# Shaping a minibinder against a DUF192 protein

Our target was a DUF192 domain-containing protein from a Myxococcales bacterium.

Target sequence: MRSLILLSLLLATPCQPSISFEGKAQTHRIQVDVARTPKQREQGLMFVEDLSKDQGMWFVFNNEQMRQFWMKNTLIPLDIIFVNSKLKVINIVHRAQPKTLTPRRSKAPAQYVLELLGGQAKRRGLKAGTLLSTCGLASP

We began with a helical minibinder of 80 residues.

Starting sequence: MTAKEAKKKIAEILSKDKYYDALDFLEGLVVLEDSGLSLKEKIDVANEVEKEVSAQPKSPEFSLVDAVINVAEENKKEEQ

Computed backbone of the complex, before any changes:
Amino acid sequence: MRSLILLSLLLATPCQPSISFEGKAQTHRIQVDVARTPKQREQGLMFVEDLSKDQGMWFVFNNEQMRQFWMKNTLIPLDIIFVNSKLKVINIVHRAQPKTLTPRRSKAPAQYVLELLGGQAKRRGLKAGTLLSTCGLASP
Amino acid sequence: MTAKEAKKKIAEILSKDKYYDALDFLEGLVVLEDSGLSLKEKIDVANEVEKEVSAQPKSPEFSLVDAVINVAEENKKEEQ
């Protein structure tokens, strides 16, 4: 009974929270945890010891502003991807070094940030100008 | 920008509410890093702002002085 209810909900609802985009040879899909509240965004991926190549974090802000991110208390290298309100990639900081405080910055106002395991943005062909699609994610 | 201008701008950022969080703290740090001030001047401004702003950090680990020092050390390692 519980299994049938869960299956029915999955079939009737959008996909699991995810970000997708077209790469060179394929469509890529990243499952995301969402950081929407100030507390969730501050926590981010702090103290996380591993992150799969198909997992990430999607940061949602209430507005478009210049954004700054750091690697405080972050134990693994991350790609930090700044995204505007139209879901277009602004710029990417590749392989941000763990535990460093130097601010990583958007080059234009960003409403979202996507964090991936370091190196995944380059491997998947994600770059400035890439248009992202969302599934299972609410608007800001 | 001058040390006085940097101090004023950081004080405005950190004084939006009774407490300031990591986002406000990081905005303040960026002001120092973009200021063109020397390391000593950045440390002096950070000390002055932390003493003068009545708003409290949400976490005791938010220290502008420590952050300025850490960023300077990180930049030295990158140049090597």
């Amino acid at each position: 009974m519980r299994s049938l209810i869960l299956l029915s909900l999955l079939l009737a609802t959008p996909c699991q929270p995810s970000i997708s985009f077209e790469g060179k040879a394929q469509t890529h899909r990243i499952q995301v945890d969402v950081a929407r509240t100030p507390k969730q965004r501050e926590q981010g991926l702090m103290f996380v010891e591993d992150l799969s190549k198909d997992q990430g974090m999607w940061f949602v802000f209430n507005n478009e502003q210049m954004r700054q991110f750091w690697m405080k208390n972050t134990l693994i290298p991350l790609d930090i991807i700044f995204v505007n309100s139209k879901l277009k990639v602004i710029n990417i900081v590749h392989r941000a070094q763990p535990k460093t405080l130097t601010p990583r910055r958007s080059k234009a106002p960003a409403q979202y940030v996507l964090e991936l395991l370091g190196g995944q943005a380059k491997r998947r062909g994600l770059k400035a100008g890439t248009l992202l699609s969302t599934c299972g994610l609410a608007s800001p | 920008m001058t040390a006085k201008e940097a101090k004023k701008k950081i004080a405005e950022i950190l004084s939006k509410d009774k407490y300031y969080d990591a986002l406000d703290f990081l905005e303040g740090l960026v002001v120092l890093e973009d200021s063109g001030l020397s390391l000593k001047e950045k440390i002096d401004v950070a000390n002055e702002v932390e003493k003068e702003v009545s708003a409290q950090p949400k976490s005791p680990e938010f220290s502008l002085v420590d952050a300025v020092i850490n960023v300077a050390e990180e930049n030295k390692k990158e140049e090597q």

The site lay mostly on target loops, including Gln68 to Asn73 and Lys99 to Arg105, with Arg41 and Glu42 on a helix and Phe61 on a strand. Every structure and change in binding here was computed, not measured in the lab. Each variant was built on, and compared with, the best design so far, which I'll call the reference.

## Along the binder's second helix

When Ala22Gln was introduced into the binder, predicted binding improved greatly. Alanine on this helix had rested against the target's Glu42. Glutamine kept that contact and reached the target's Trp70, packing against it and forming a hydrogen bond. Its length and polar tip probably let it use a surface that alanine could not reach. This variant became the reference.

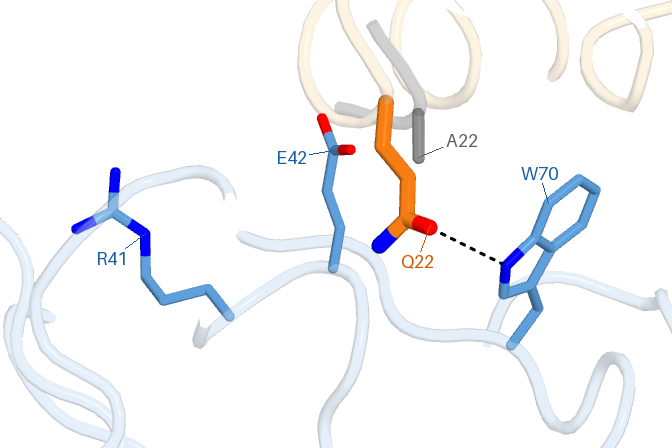
Ala22Gln near target Arg41, Glu42 and Trp70, with the old side chain gray, the new one orange and target residues blue. Each close-up shows one of several predicted models, with close polar atoms joined by dashes; some don't hold up in repeat predictions, and the text doesn't count them.

Against the target, Glu27Ala + Asn75Asp made for a much worse predicted binder. Before and after, position 27 only grazed the target's Gln68, and position 75, on the fourth helix, its Thr102. These contacts did not explain the loss, and neither replacement could be blamed alone.

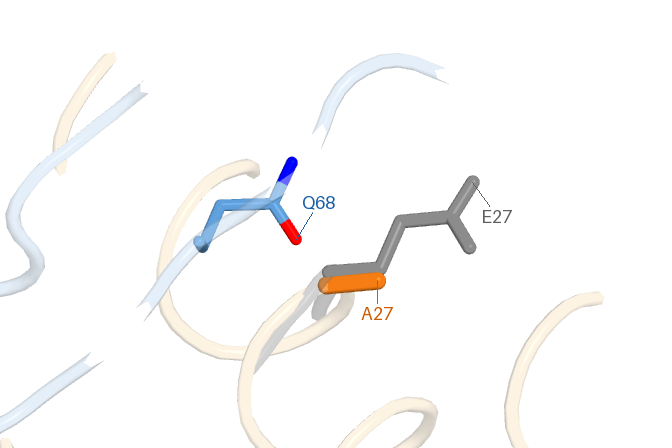
Glu27Ala beside target Gln68.

For Phe25Leu, the computed verdict was neutral. Leucine packed against the target's Trp70 as phenylalanine had, while some contacts shifted elsewhere. An aromatic ring therefore seemed optional here, though the reference kept it.

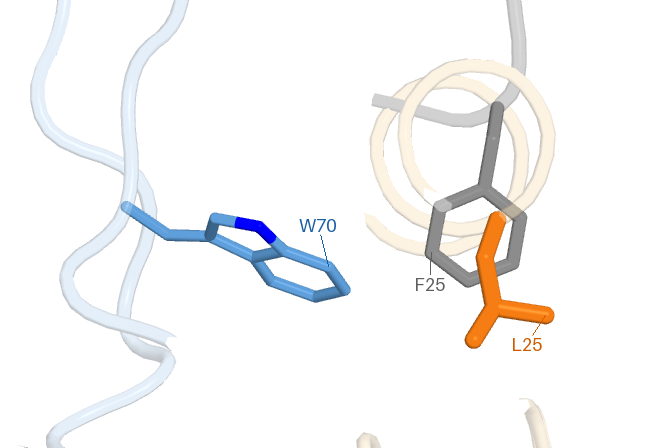
Phe25Leu beside target Trp70.

In our calculations, Asp34Glu was predicted to weaken binding sharply. Aspartate had formed a salt bridge with the target's Arg105, and glutamate kept it while adding some packing. The contacts offered no clear explanation, although the longer side chain may have fitted the spacing less well.

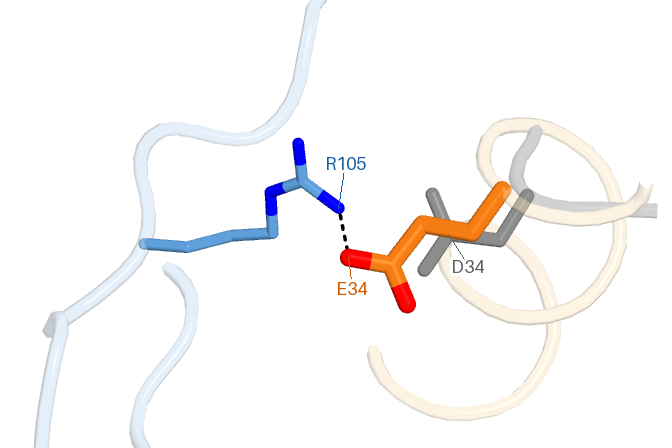
Asp34Glu beside target Arg105.

## The binder's loop and the helices around it

With Phe62Tyr in the binder, predicted binding plainly improved. Phenylalanine in this loop had touched the target's Glu42 and Trp70. Tyrosine kept only the Trp70 packing, and binder Val71 lost contact with target Leu101. The gain was not obvious from these contacts, though a hydroxyl might suit the polar surroundings of Glu42. This became the reference.

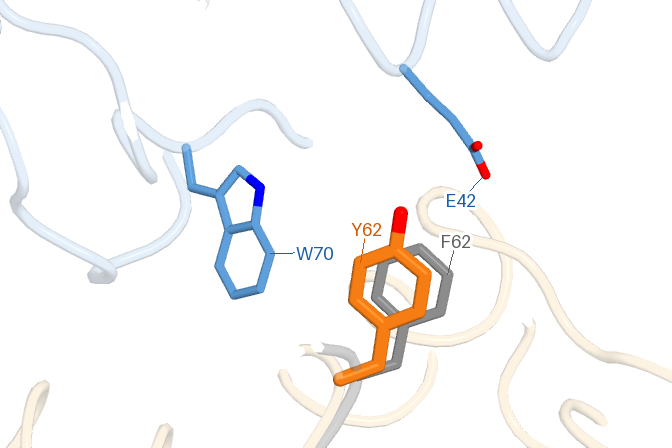
Phe62Tyr with target Glu42 and Trp70.

Asn70Gln, on the fourth helix, made for an essentially unchanged predicted binder. Glutamine still packed against the target's Leu101 and added a hydrogen bond to the backbone of its Lys99. Meanwhile, binder Val71 regained target Leu101, and binder Glu61 lost a backbone hydrogen bond with target Lys72. These changes may have cancelled out, and asparagine stayed.

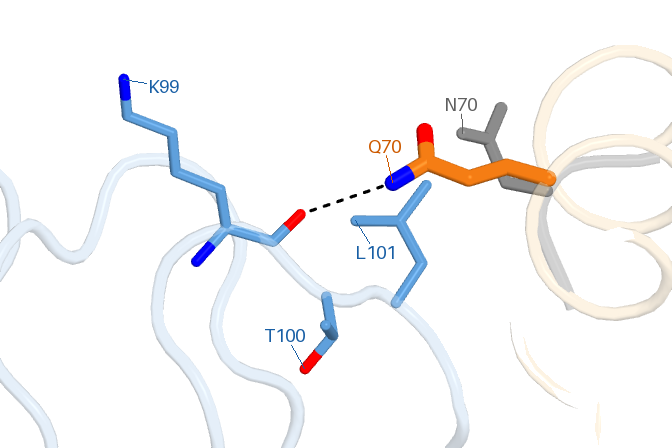
Asn70Gln with target Lys99, Thr100 and Leu101.

The computed verdict on Gln22Glu + Leu26Asn was strongly destabilizing for binding. Gln22 had engaged the target's Glu42 and Trp70, and Leu26 had nestled against its Gln68, Phe69 and Trp70. The variant could not be placed reliably, so its contacts were unknown. An acid near Glu42 could be repelled, and asparagine could sacrifice hydrophobic packing, but the two effects were not separated.

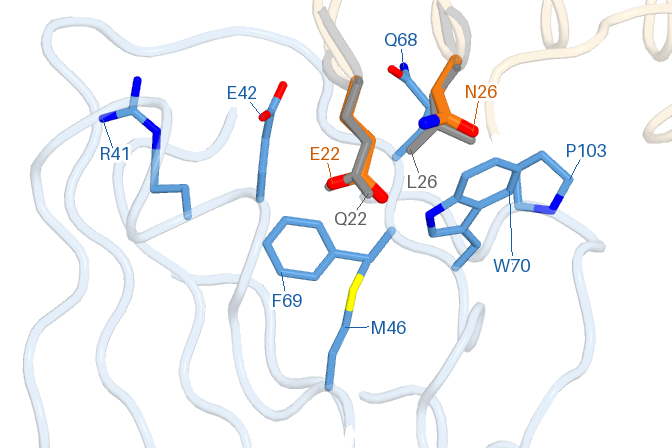
Gln22Glu + Leu26Asn laid onto the earlier design's pose, near target Glu42, Gln68, Phe69 and Trp70.

Leu23Glu + Asn75Lys was predicted to strengthen binding clearly. On the second helix, glutamate kept leucine's packing against the target's Phe61 and added a salt bridge to its Arg41. Lysine at 75 made no lasting contact, where asparagine had brushed target Thr102. The salt bridge was a tempting explanation, but the credit belonged to the pair, and both entered the reference.

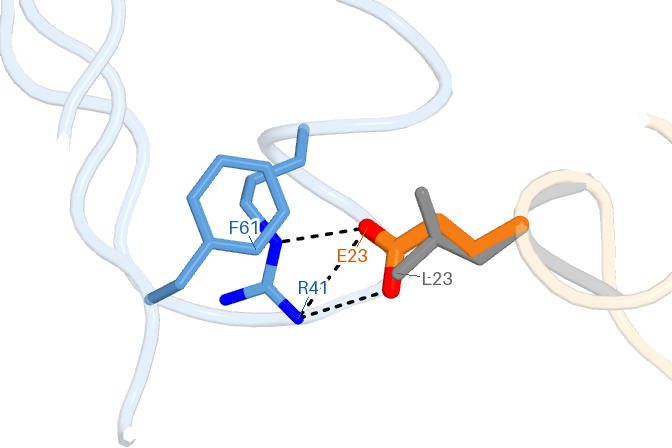
Leu23Glu with target Arg41 and Phe61.

## Around the rim and the target's Leu101 loop

When Gln56Met was introduced, predicted binding stayed about the same. Neither residue at this binder loop position held a contact with the target, so the more hydrophobic side chain apparently had nothing to work with. The reference stood.

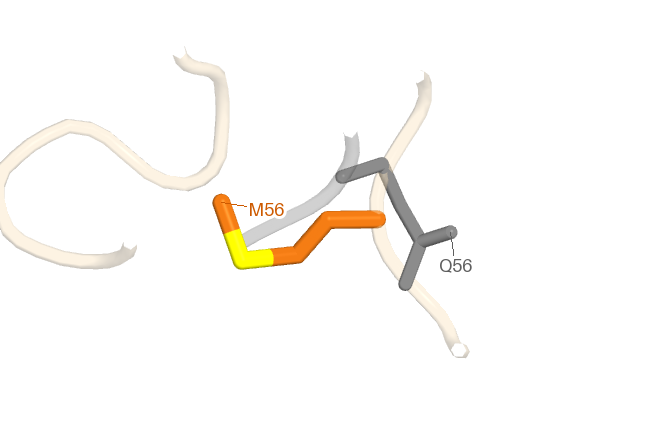
Gln56Met, with no target residue close enough to draw.

Tyr19Lys likewise made for a predicted binder much like the reference. This loop position had no consistent target contact before or after, which probably explained why exchanging a ring for a positive charge mattered so little.

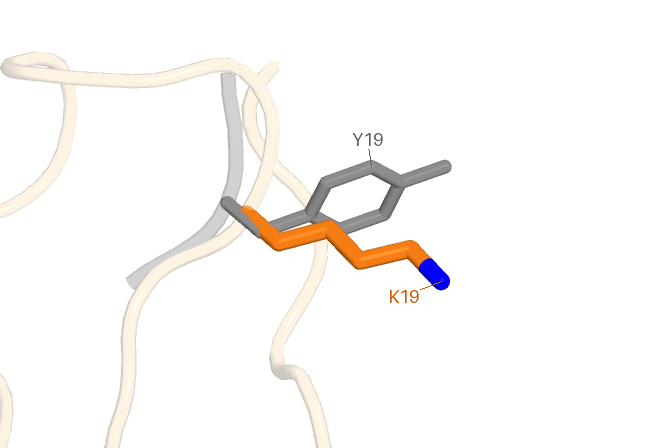
Tyr19Lys, with no target residue near enough to show.

For Val71Ile, the computed verdict was neutral. Valine on the fourth helix had packed against the target's Thr102, and the larger isoleucine reached its Leu101 as well. There seemed to be room for the extra carbon but little reward, so valine remained.

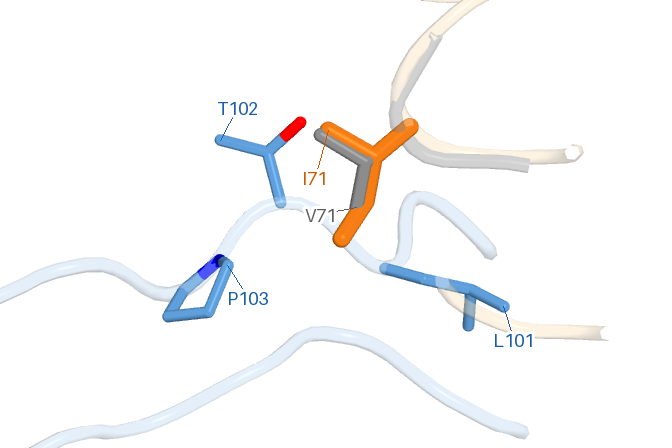
Val71Ile with target Leu101, Thr102 and Pro103.

In our calculations, Gly28Ala + Asn70Gln left predicted binding about where it was. Position 28, on the second helix, stayed clear of the target. Gln70 again added a hydrogen bond to the backbone of target Lys99 while packing on Leu101. Alanine generally favors a helix more than glycine does, but no benefit emerged, and neither replacement was kept.

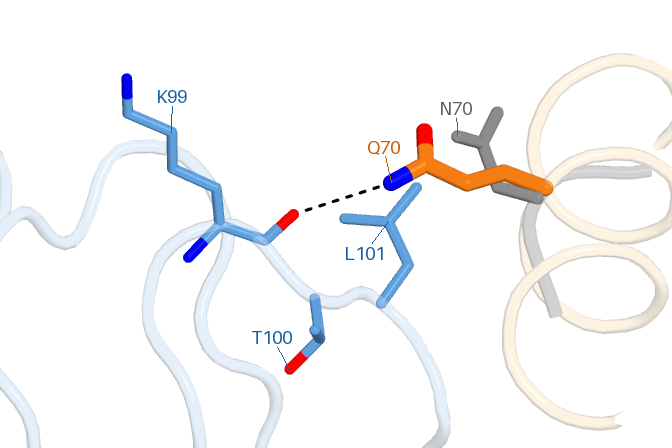
Asn70Gln from this pair, with target Lys99, Thr100 and Leu101.

With Glu48Lys + Asn70Gln, predicted binding again held level. The charge reversal on the third helix made no sustained target contact, and Gln70 repeated its hydrogen bond to the target's Lys99 backbone. Notice that this bond kept appearing without ever improving on the reference.

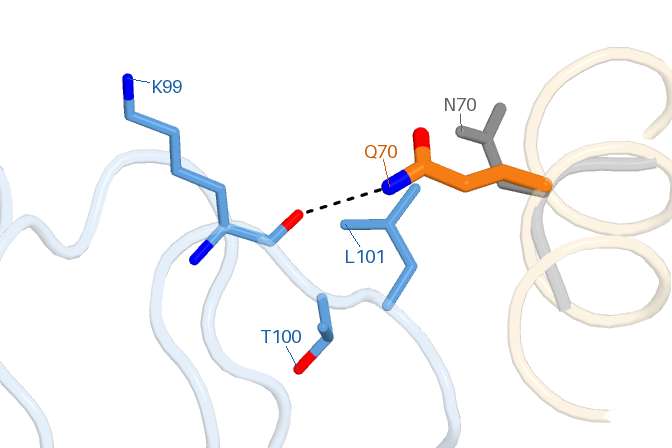
Asn70Gln from this variant, beside target Lys99, Thr100 and Leu101.

## Facing the target's Pro103, Arg105 and their surroundings

Against the target, Val30Gln made for a far worse predicted binder. Valine on the second helix had packed against the target's Gln68, Pro103 and Arg105. Glutamine kept Gln68 and Arg105 but lost Pro103, and new contacts from binder Val71 and Glu74 to target Leu101 did not make up for the change. A compact, nonpolar side chain probably suited the proline ring better than a long polar one.

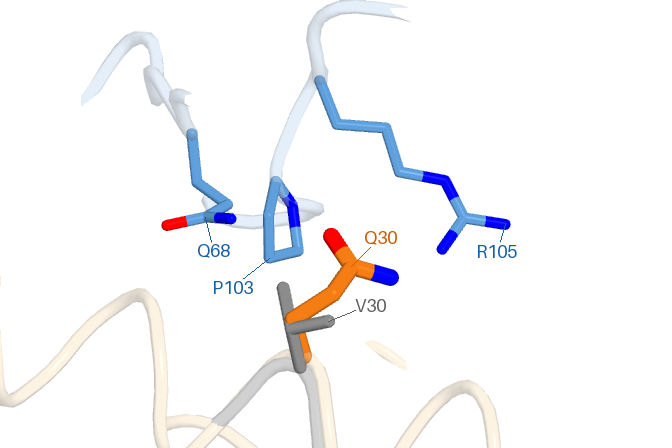
Val30Gln among target Gln68, Pro103 and Arg105.

The computed verdict on Asp21Glu was neutral. In the loop before the second helix, aspartate had scarcely reached the target's Pro38, whereas glutamate packed against it. Elsewhere, binder Leu26 lost target Phe69, and binder Glu61 lost target Lys72. The added reach brought no net gain, and aspartate stayed.

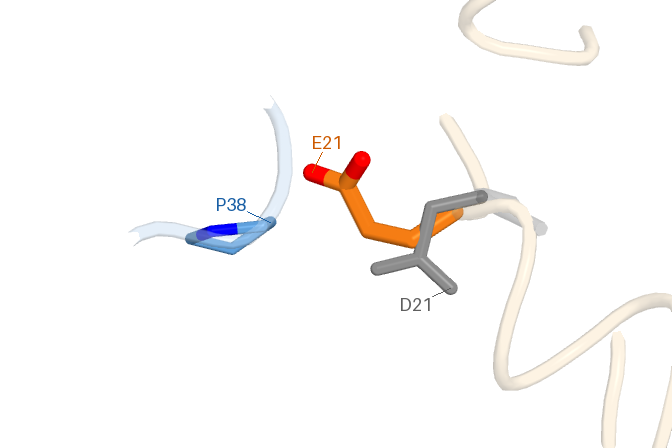
Asp21Glu beside target Pro38.

Asp34Lys was predicted to weaken binding severely. The salt bridge with the target's Arg105 gave way to positive charges lying close together, so repulsion was a likely contributor. But recall that glutamate had also fared badly with the bridge intact. Taken together, these variants suggested a need for both negative charge and a short side chain.

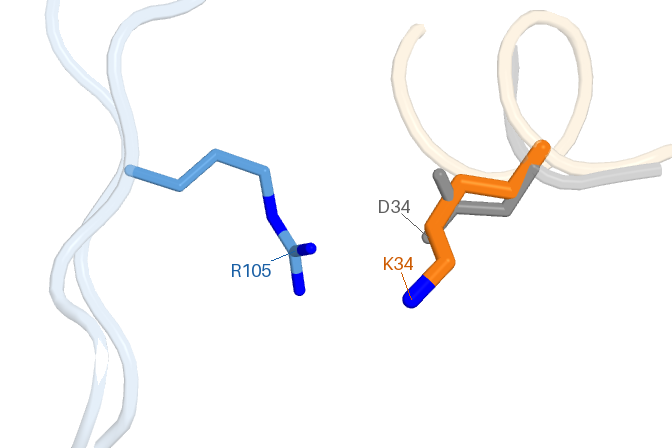
Asp34Lys beside target Arg105.

When Glu23Gln was introduced, predicted binding stayed about the same. Glutamine lost the salt bridge to the target's Arg41, kept the packing on its Phe61 and hydrogen-bonded to the backbone of its Gln68. Binder Gln22 also lost its hydrogen bond to target Trp70. The salt bridge thus looked replaceable, which cautioned against crediting it with the earlier gain. The reference kept glutamate.

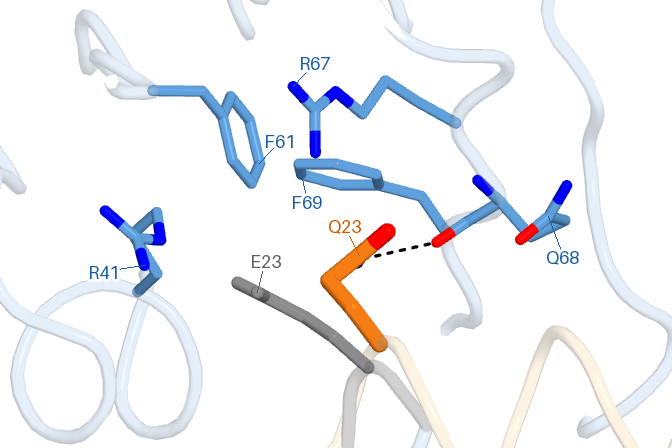
Glu23Gln with target Arg41, Phe61 and Gln68.

Glu74Ser made for a plainly worse predicted binder. From the fourth helix, glutamate had packed against the target's Thr100 and hydrogen-bonded to the backbone of its Leu101 and Thr102, as well as to the Thr102 side chain. Serine merely skimmed the two threonines, probably being too short to bridge the gap. Binder Asn70 picked up hydrogen bonds to that loop's backbone, but these did not rescue the variant.

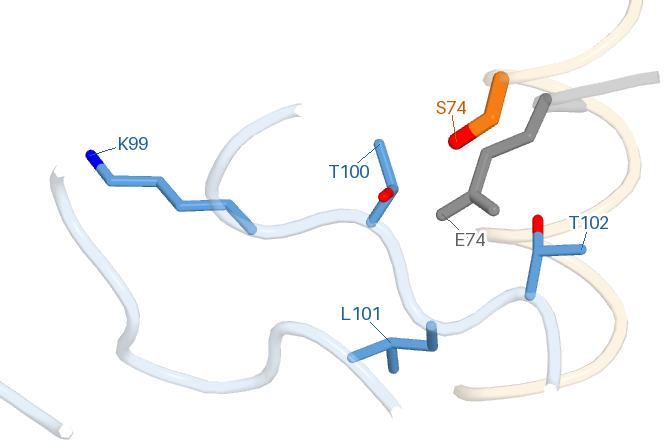
Glu74Ser with target Thr100, Leu101 and Thr102.

## The interface as a whole

The best design carried Ala22Gln + Leu23Glu + Phe62Tyr + Asn75Lys. It was predicted to bind far better than the starting design, with a confidently modelled interface in which binder Tyr62 also hydrogen-bonded to target Glu42.

Final sequence: MTAKEAKKKIAEILSKDKYYDQEDFLEGLVVLEDSGLSLKEKIDVANEVEKEVSAQPKSPEYSLVDAVINVAEEKKKEEQ

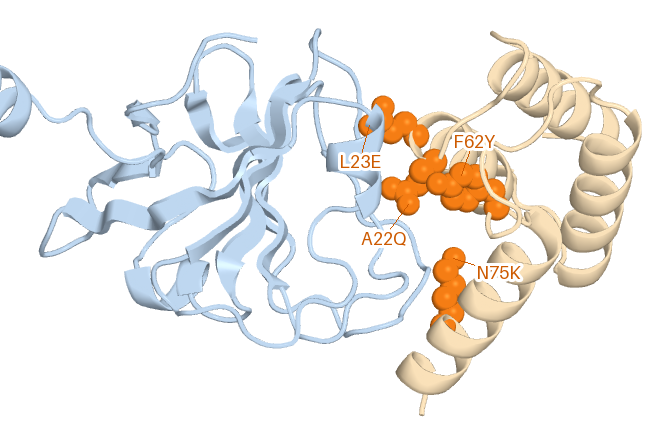
The final complex, with the target pale blue, the binder pale orange and side chains that differ from the start as orange spheres.

So what did this target want? Around its Trp70 and Glu42, the predictions favored glutamine at binder position 22 and tyrosine at 62, with hydrophobic packing from Leu26 and either phenylalanine or leucine at 25. Beside its Phe61, binder position 23 accepted glutamate or glutamine.

Toward the target's Pro103 and Arg105, they favored compact, nonpolar valine at binder position 30 and short, acidic aspartate at 34. Along the target's Thr100 to Thr102, they favored glutamate at 74, long enough to accept hydrogen bonds from the loop.

The predictions argued against glutamine at binder position 30, glutamate or lysine at 34, and serine at 74, and against the pairs Gln22Glu + Leu26Asn and Glu27Ala + Asn75Asp. Extra contacts from positions 21, 70 and 71 brought no predicted gain, nor did changes away from the target at 19 and 56.